The target is bacterial phosphopantetheine adenylyltransferase.

Target sequence: MKNIAVYPGSFDPFTNGHLDIIRRAHPLFEEIIIAVAINSKKSSLFSPEERVEMIGKVFKGWDKIKIDTFEGLTVDYCKEKNSRVILRGLRAVTDFDYEYAISLMNKKLAPEIETYFLMADNEYSFVSSTIVKEVARHGRAVSNQVPDIVGDALTKKFSV

Starting nanobody, numbered sequentially along the chain: QVQLVESGGGLVQAGGSLRLSCAASGATSNLRVMTWFRQAPGKEREFVAAVNGNGDRTTYLPSVKGRFTISRDNAKNTVYLQMSSLKPEDTAVYYCGGEFPAGSYSFDGELYWGQGTQVTVSS

The two are predicted to dock like this:
């Protein structure tokens, strides 16, 4: 069986924090699916198609990376894709209690699926998609917090 | 459920100093990145500073770097903005923002805002 990890998120937008987690995970798995979660009840800055396209450009030339969308429970998506691993990133100690609670709930729902936690480099510990969006909305550059292609997309999204 | 309350604003002469505080109450155990934004009359809200969850990484608007210091005390669930060498162009309502988890994605969150505190710098 392939060692497949699922990395779920909104990725609205994808950040250097997310990239750091994929880079750390890349040598550990035969395949990583970057799974863009669709939440029809929340507005997003970028459409699911835009997010998939941007992430695809970030990982152009990388092997073992797939980009997909999903709706519903992460554990159900994992079963569909024959993955037993949910990959999660932690930026700081303040993330742990929430992520641990989510991992326990997922384990109860699907005991065969494990959550692997990877710590982001401390350099990325203040990187947040929501703060990136707020900064970009007000004309501020977000270099060093997002990949260049994402920074360009943010500038374009908020230009007149 | 989470409430952010700013304090410490006021009137100060140019060159002076102020310390803003932002106290978080309610479901505070999952506070992540904390931030300050400001909004001058007739202008868009602009980013001022942010601090990571542990308090050891910060970033600043270039025009305030070296004059303003953001810090946090997680035991008190409070974030601070120490402002020095204040200029009339620093006059604004200062808003504290707190990032909280949204859904099950660790780099995704929602920002919760306080009501703001007025800072007025006279020439």
């Amino acid at each position: 069986m392939k060692n497949i990890a699922v990395y779920p998120g909104s990725f609205d937008p994808f950040t250097n924090g997310h990239l750091d987690i994929i880079r750390r995970a890349h040598p550990l798995f035969e395949e990583i699916i970057i799974a863009v979660a669709i939440n029809s009840k929340k507005s997003s800055l970028f459409s699911p198609e835009e997010r998939v396209e941007m992430i695809g450009k970030v990982f152009k030339g990388w092997d073992k990376i797939k980009i997909d969308t999903f709706e519903g429970l992460t554990v159900d998506y994992c079963k569909e894709k024959n993955s037993r691993v949910i990959l999660r990133g932690l930026r700081a100690v303040t993330d742990f209690d929430y992520e641990y609670a989510i991992s326990l709930m997922n384990k109860k729902l699907a005991p065969e699926i494990e959550t692997y936690f990877l710590m982001a480099d401390n350099e990325y510990s203040f990187v947040s998609s929501t703060i990136v969006k707020e900064v970009a909305r007000h004309g501020r550059a977000v270099s060093n917090q997002v990949p260049d292609i994402v920074g360009d997309a943010l500038t374009k999204k908020f230009s007149v | 459920q989470v409430q952010l309350v700013e304090s410490g604003g006021g009137l100060v002469q140019a060159g002076g100093s102020l310390r803003l505080s932002c106290a978080a109450s309610g479901a505070t155990s999952n506070l992540r990145v904390m931030t300050w934004f400001r909004q001058a009359p007739g202008k868009e809200r602009e980013f001022v500073a942010a601090v990571n969850g542990n308090g050891d990484r910060t970033t600043y608007l270039p025009s305030v770097k070296g004059r303003f210091t953001i810090s946090r005390d997680n035991a008190k669930n409070t974030v601070y903005l120490q402002m020095s060498s204040l200029k009339p162009e620093d006059t604004a309502v200062y808003y504290c923002g707190g990032e909280f988890p949204a859904g099950s994605y660790s780099f995704d969150g929602e920002l919760y805002w306080g009501q703001g505190t007025q800072v007025t710098v006279s020439s």

Every structure and binding outcome here comes from a prediction model, not from measurement.

## Round 1

Q: What does Tyr105→Gly do in the binder's CDR3?

A: The design ranks better and becomes the current lead. Tyrosine lies against target Pro8, Gly9 and Ala37, whereas glycine only grazes Arg88 and Glu99. Elsewhere, binder Thr35 and Phe47 gain contact with target Ile131. Removing the bulky ring may let the binder settle more comfortably.

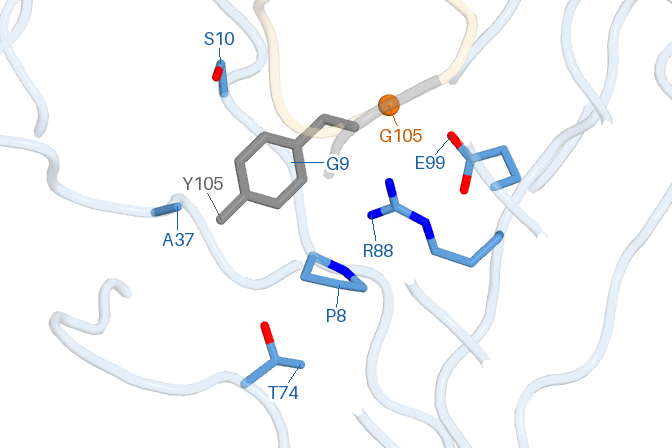
Tyr105→Gly near target Pro8, Gly9 and Ala37, with the old side chain gray, the new orange and target residues blue. The close-ups each come from a single predicted structure, whose polar contacts are dashed; the text follows the consensus of the predictions, so the two can differ.

## Round 2

Q: How does Leu31→Ser + Gly53→Ala + Gly105→Tyr fare, with one swap in each CDR?

A: It ranks worse. Positions 31 and 53 remain at the fringe, near target Thr94. Tyrosine recovers its old contacts and adds target Phe70, while binder Thr35 and Phe47 leave Ile131. This echoes round 1 in reverse, though the three swaps cannot be judged separately.

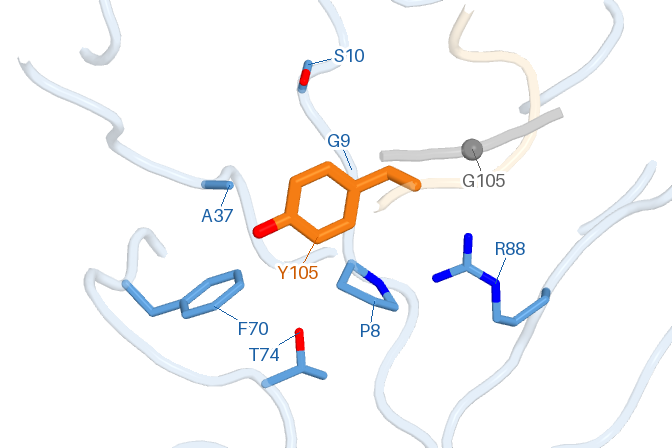
Gly105→Tyr beside target Pro8, Gly9, Ala37 and Phe70.

## Round 3

Q: What follows from Phe107→Leu in CDR3?

A: The variant ranks far worse. Leucine keeps contact with target Gly17, His18 and Arg91 but loses Ile21, Val127 and one hydrogen bond to Ser129. This pocket seems to need the reach and broad face of the aromatic ring.

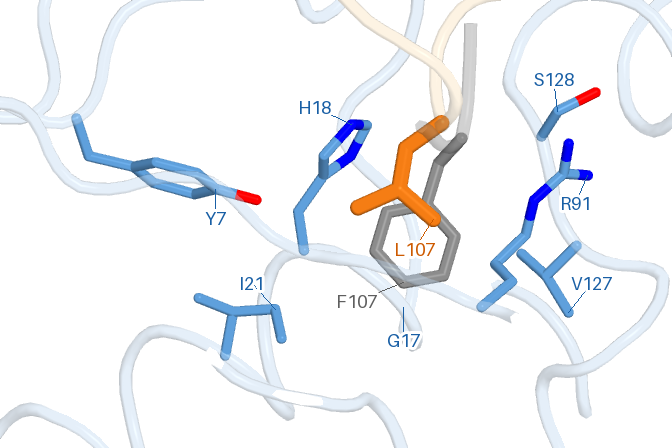
Phe107→Leu among target Gly17, His18, Ile21, Arg91 and Val127.

## Round 4

Q: What about Leu31→Lys + Thr35→Met + Gly53→Asp, across CDR1 and CDR2?

A: Together they rank far worse. The new charges hardly reach the target, and methionine meets target Ile131 as threonine does. Binder framework residues Phe37 and Phe47 lose packing against the target helix bearing Ile131, Glu134 and Val135. That loss may matter, but no single swap can be blamed.

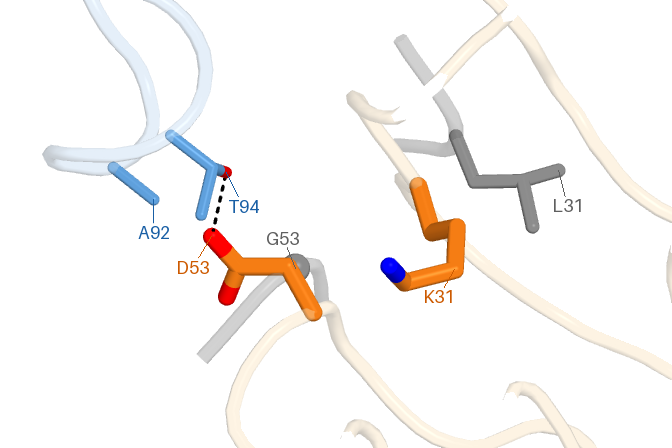
Gly53→Asp and Leu31→Lys near target Ala92 and Thr94.

## Round 5

Q: Where does Val33→Leu in CDR1 place the design?

A: It ranks worse than the current lead. Valine rests on target Phe126 and Ile131, and leucine keeps both while adding Arg91 and Ser128. More contact need not mean a better fit, and the longer side chain may crowd this spot.

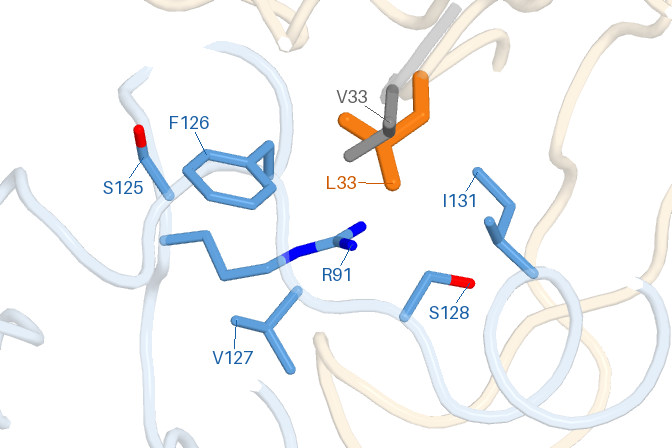
Val33→Leu beside target Arg91, Phe126, Ser128 and Ile131.

## Round 6

Q: What comes of Asp108→Leu in CDR3?

A: This one ranks far worse. Aspartate hydrogen-bonds to target Ser129, but with leucine the binder cannot be placed reliably. A likely reason is that this site needs a hydrogen-bond acceptor, which a hydrocarbon side chain lacks.

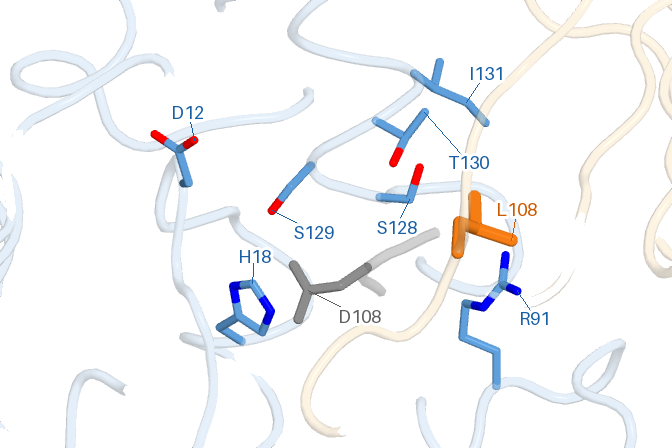
Asp108→Leu with target His18, Ser129 and Thr130.

## Round 7

Q: How does the design respond to Leu111→Tyr in CDR3?

A: It ranks far worse. Tyrosine retains leucine's contacts with target Thr130 and Ile131 and adds Ser128. However, binder Val33, Phe37 and Glu44 lose their respective contacts with target Ile131, Glu134 and His138. The larger ring may wedge the binder away from this helix.

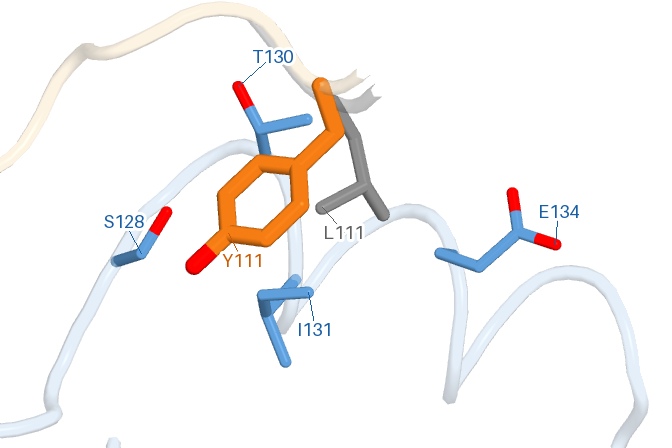
Leu111→Tyr beside target Ser128, Thr130, Ile131 and Glu134.

## Round 8

Q: What is the effect of Asp108→Glu in CDR3?

A: The swap ranks better and joins Gly105 in the current lead. Glutamate gives up the bond to target Ser129, instead hydrogen-bonding to His18 and the backbone of Ser10 and Phe11 while lying against Gly9. One extra methylene apparently carries the same negative charge to a richer cluster of donors.

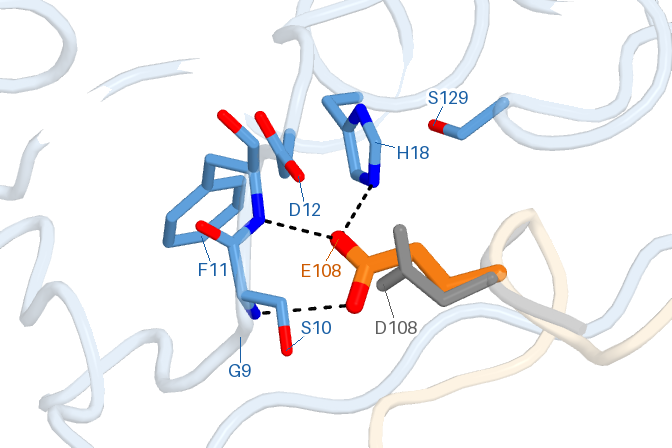
Asp108→Glu among target Ser10, Phe11, His18 and Ser129.

## Round 9

Q: How does Val33→Gln in CDR1 compare?

A: It ranks far worse. Glutamine still meets target Phe126 and Ile131, and even bonds to the Phe126 backbone. Yet binder Phe47 loses target Ile131, and binder Phe107 loses a bond to Ser129. A long, polar side chain probably suits this hydrophobic patch poorly.

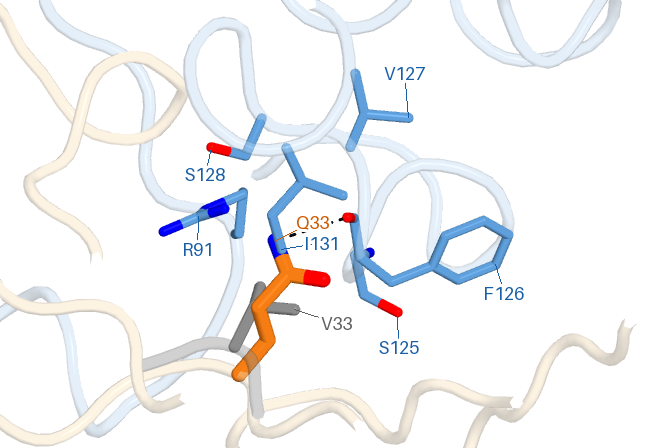
Val33→Gln near target Phe126 and Ile131.

## Round 10

Q: And Val33→Pro, at the same position?

A: Proline also ranks far worse. It keeps target Phe126 but trades Ile131 for Arg91, and binder Thr35 and Phe47 lose Ile131 too. Its rigid ring and missing backbone NH may distort this end of CDR1.

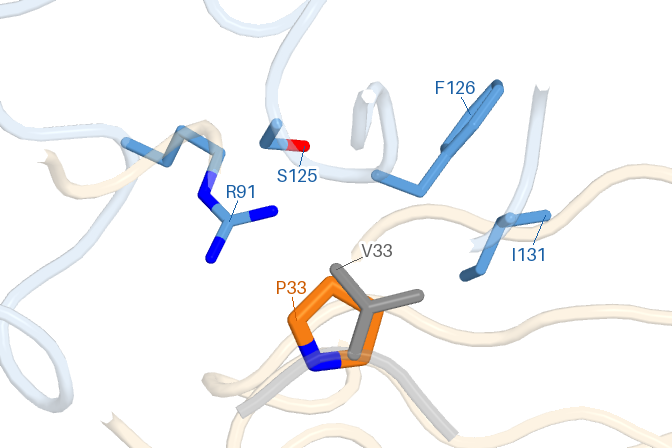
Val33→Pro beside target Arg91, Phe126 and Ile131.

## Round 11

Q: What happens with Gly105→Asn in CDR3?

A: The design ranks about the same, so the current lead keeps glycine. Where glycine makes almost no contact, asparagine hydrogen-bonds to target Tyr7, His18 and the Pro8 backbone. Meanwhile, binder Ser104 and Ser106 lose bonds to target Ser10 and Asp95, so gains and losses may cancel.

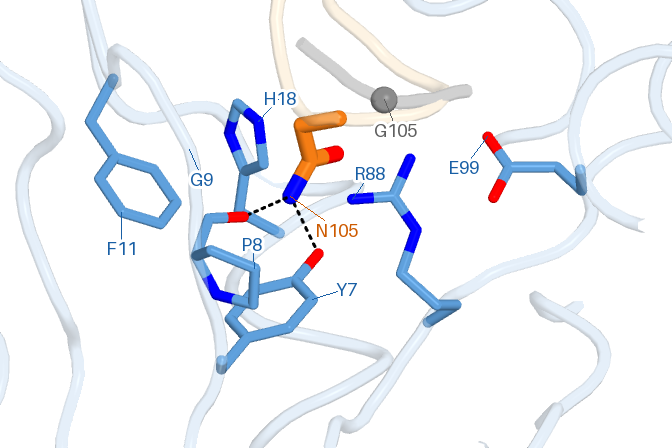
Gly105→Asn among target Tyr7, Pro8, Gly9 and His18.

## Round 12

Q: How does Ser104→Leu fare, next door in CDR3?

A: Leucine ranks worse. The backbone bond to target Arg88 survives, but serine's hydrogen bond to Ser10 gives way to packing against Gly9 and Ala37. The added bulk seems a poor trade for a small polar group.

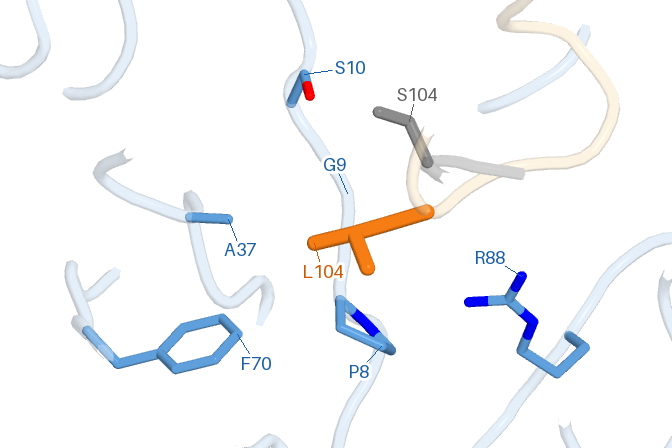
Ser104→Leu near target Gly9, Ser10, Ala37 and Arg88.

## Round 13

Q: What does the charge reversal Arg32→Asp do in CDR1?

A: The result ranks far worse. Arginine forms a salt bridge with target Asp95, despite sitting near the positive Arg91. Aspartate finds no stable partner, and binder Ser106 also loses its packing against Asp95. The bridge appears to outweigh any repulsion from Arg91.

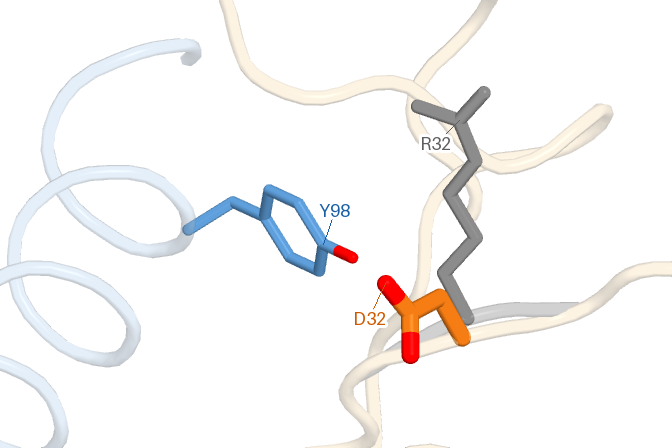
Arg32→Asp with target Tyr98, the old binder overlaid on the new pose.

## Round 14

Q: Where does Asn54→Asp + Ala102→Val + Gly105→Asn land, spanning CDR2 and CDR3?

A: The combination ranks better and becomes the current lead. Asn54 only brushes target Ala92 and Val93, whereas aspartate nestles against both and hydrogen-bonds to the backbone of Val93 and Thr94. Binder position 102 stays peripheral, and Asn105 repeats its bonds from round 11. Since Asn105 alone makes little difference, Asp54 is a plausible contributor, but no variant isolates it.

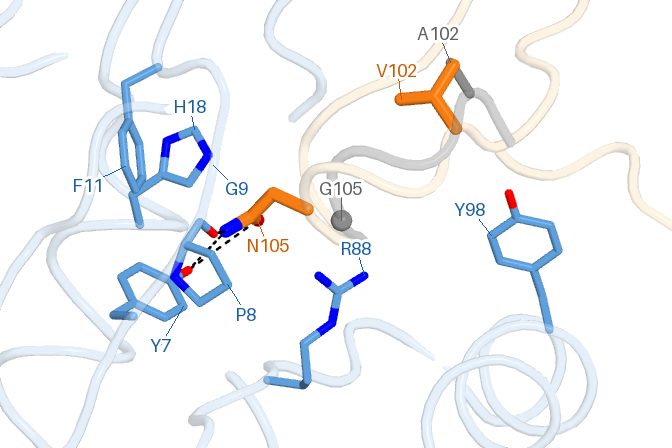
Gly105→Asn and Ala102→Val with target Tyr7, Pro8, His18 and Tyr98.

## Round 15

Q: What does Phe107→Pro bring to CDR3?

A: It ranks far worse, and no dependable binding pose emerges. Phenylalanine fills the pocket around target His18, Ile21 and Val127, with its backbone bonded to Ser129. Proline lacks both the aromatic ring and a backbone NH, so it probably undermines both interactions.

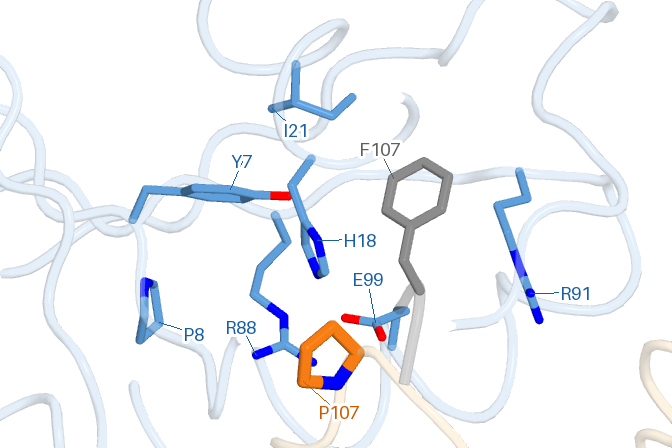
Phe107→Pro overlaid on the earlier design's pose, near target His18, Ile21 and Arg91.

## What the target wants

The best design is the lead from round 14, which ranks far better than the start and has a confidently predicted interface. Its net changes are Asn54→Asp + Ala102→Val + Tyr105→Asn + Asp108→Glu.

Final sequence: QVQLVESGGGLVQAGGSLRLSCAASGATSNLRVMTWFRQAPGKEREFVAAVNGDGDRTTYLPSVKGRFTISRDNAKNTVYLQMSSLKPEDTAVYYCGGEFPVGSNSFEGELYWGQGTQVTVSS

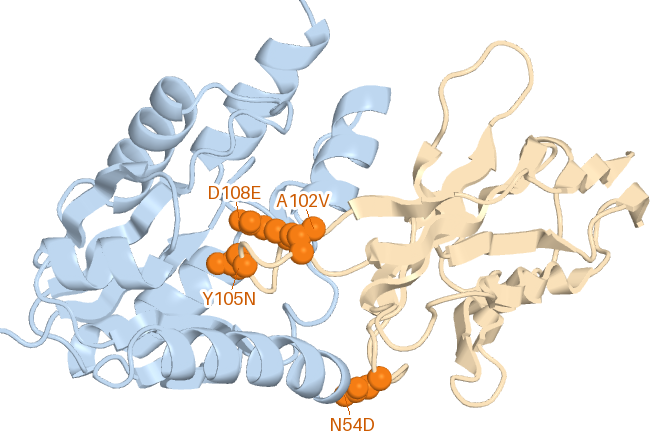
The final complex, with the target pale blue, the binder pale orange and side chains that differ from the start as orange spheres.

The predictions favor a CDR3 anchored by aromatic Phe107 in the target's Ile21 and Val127 pocket, with Glu108 long enough to reach target His18 and the backbone of Ser10 and Phe11. Nearby binder positions do best with modest side chains: serine at 104 and glycine or asparagine at 105.

Around target Ile131, they favor the binder's compact Val33 and aliphatic Leu111, with framework Phe37 and Phe47 resting farther along that helix. Binder position 32 prefers a positive charge facing target Asp95. Aspartate at binder position 54 suits the backbone of target Val93 and Thr94, though its support comes only from a combination.

The predictions disfavor extra bulk at binder positions 33, 104 and 111, tyrosine at 105, proline at 33 or 107, leucine at 107 or 108, and aspartate at 32. Throughout, a side chain's fit appears to matter more than how many target residues it touches.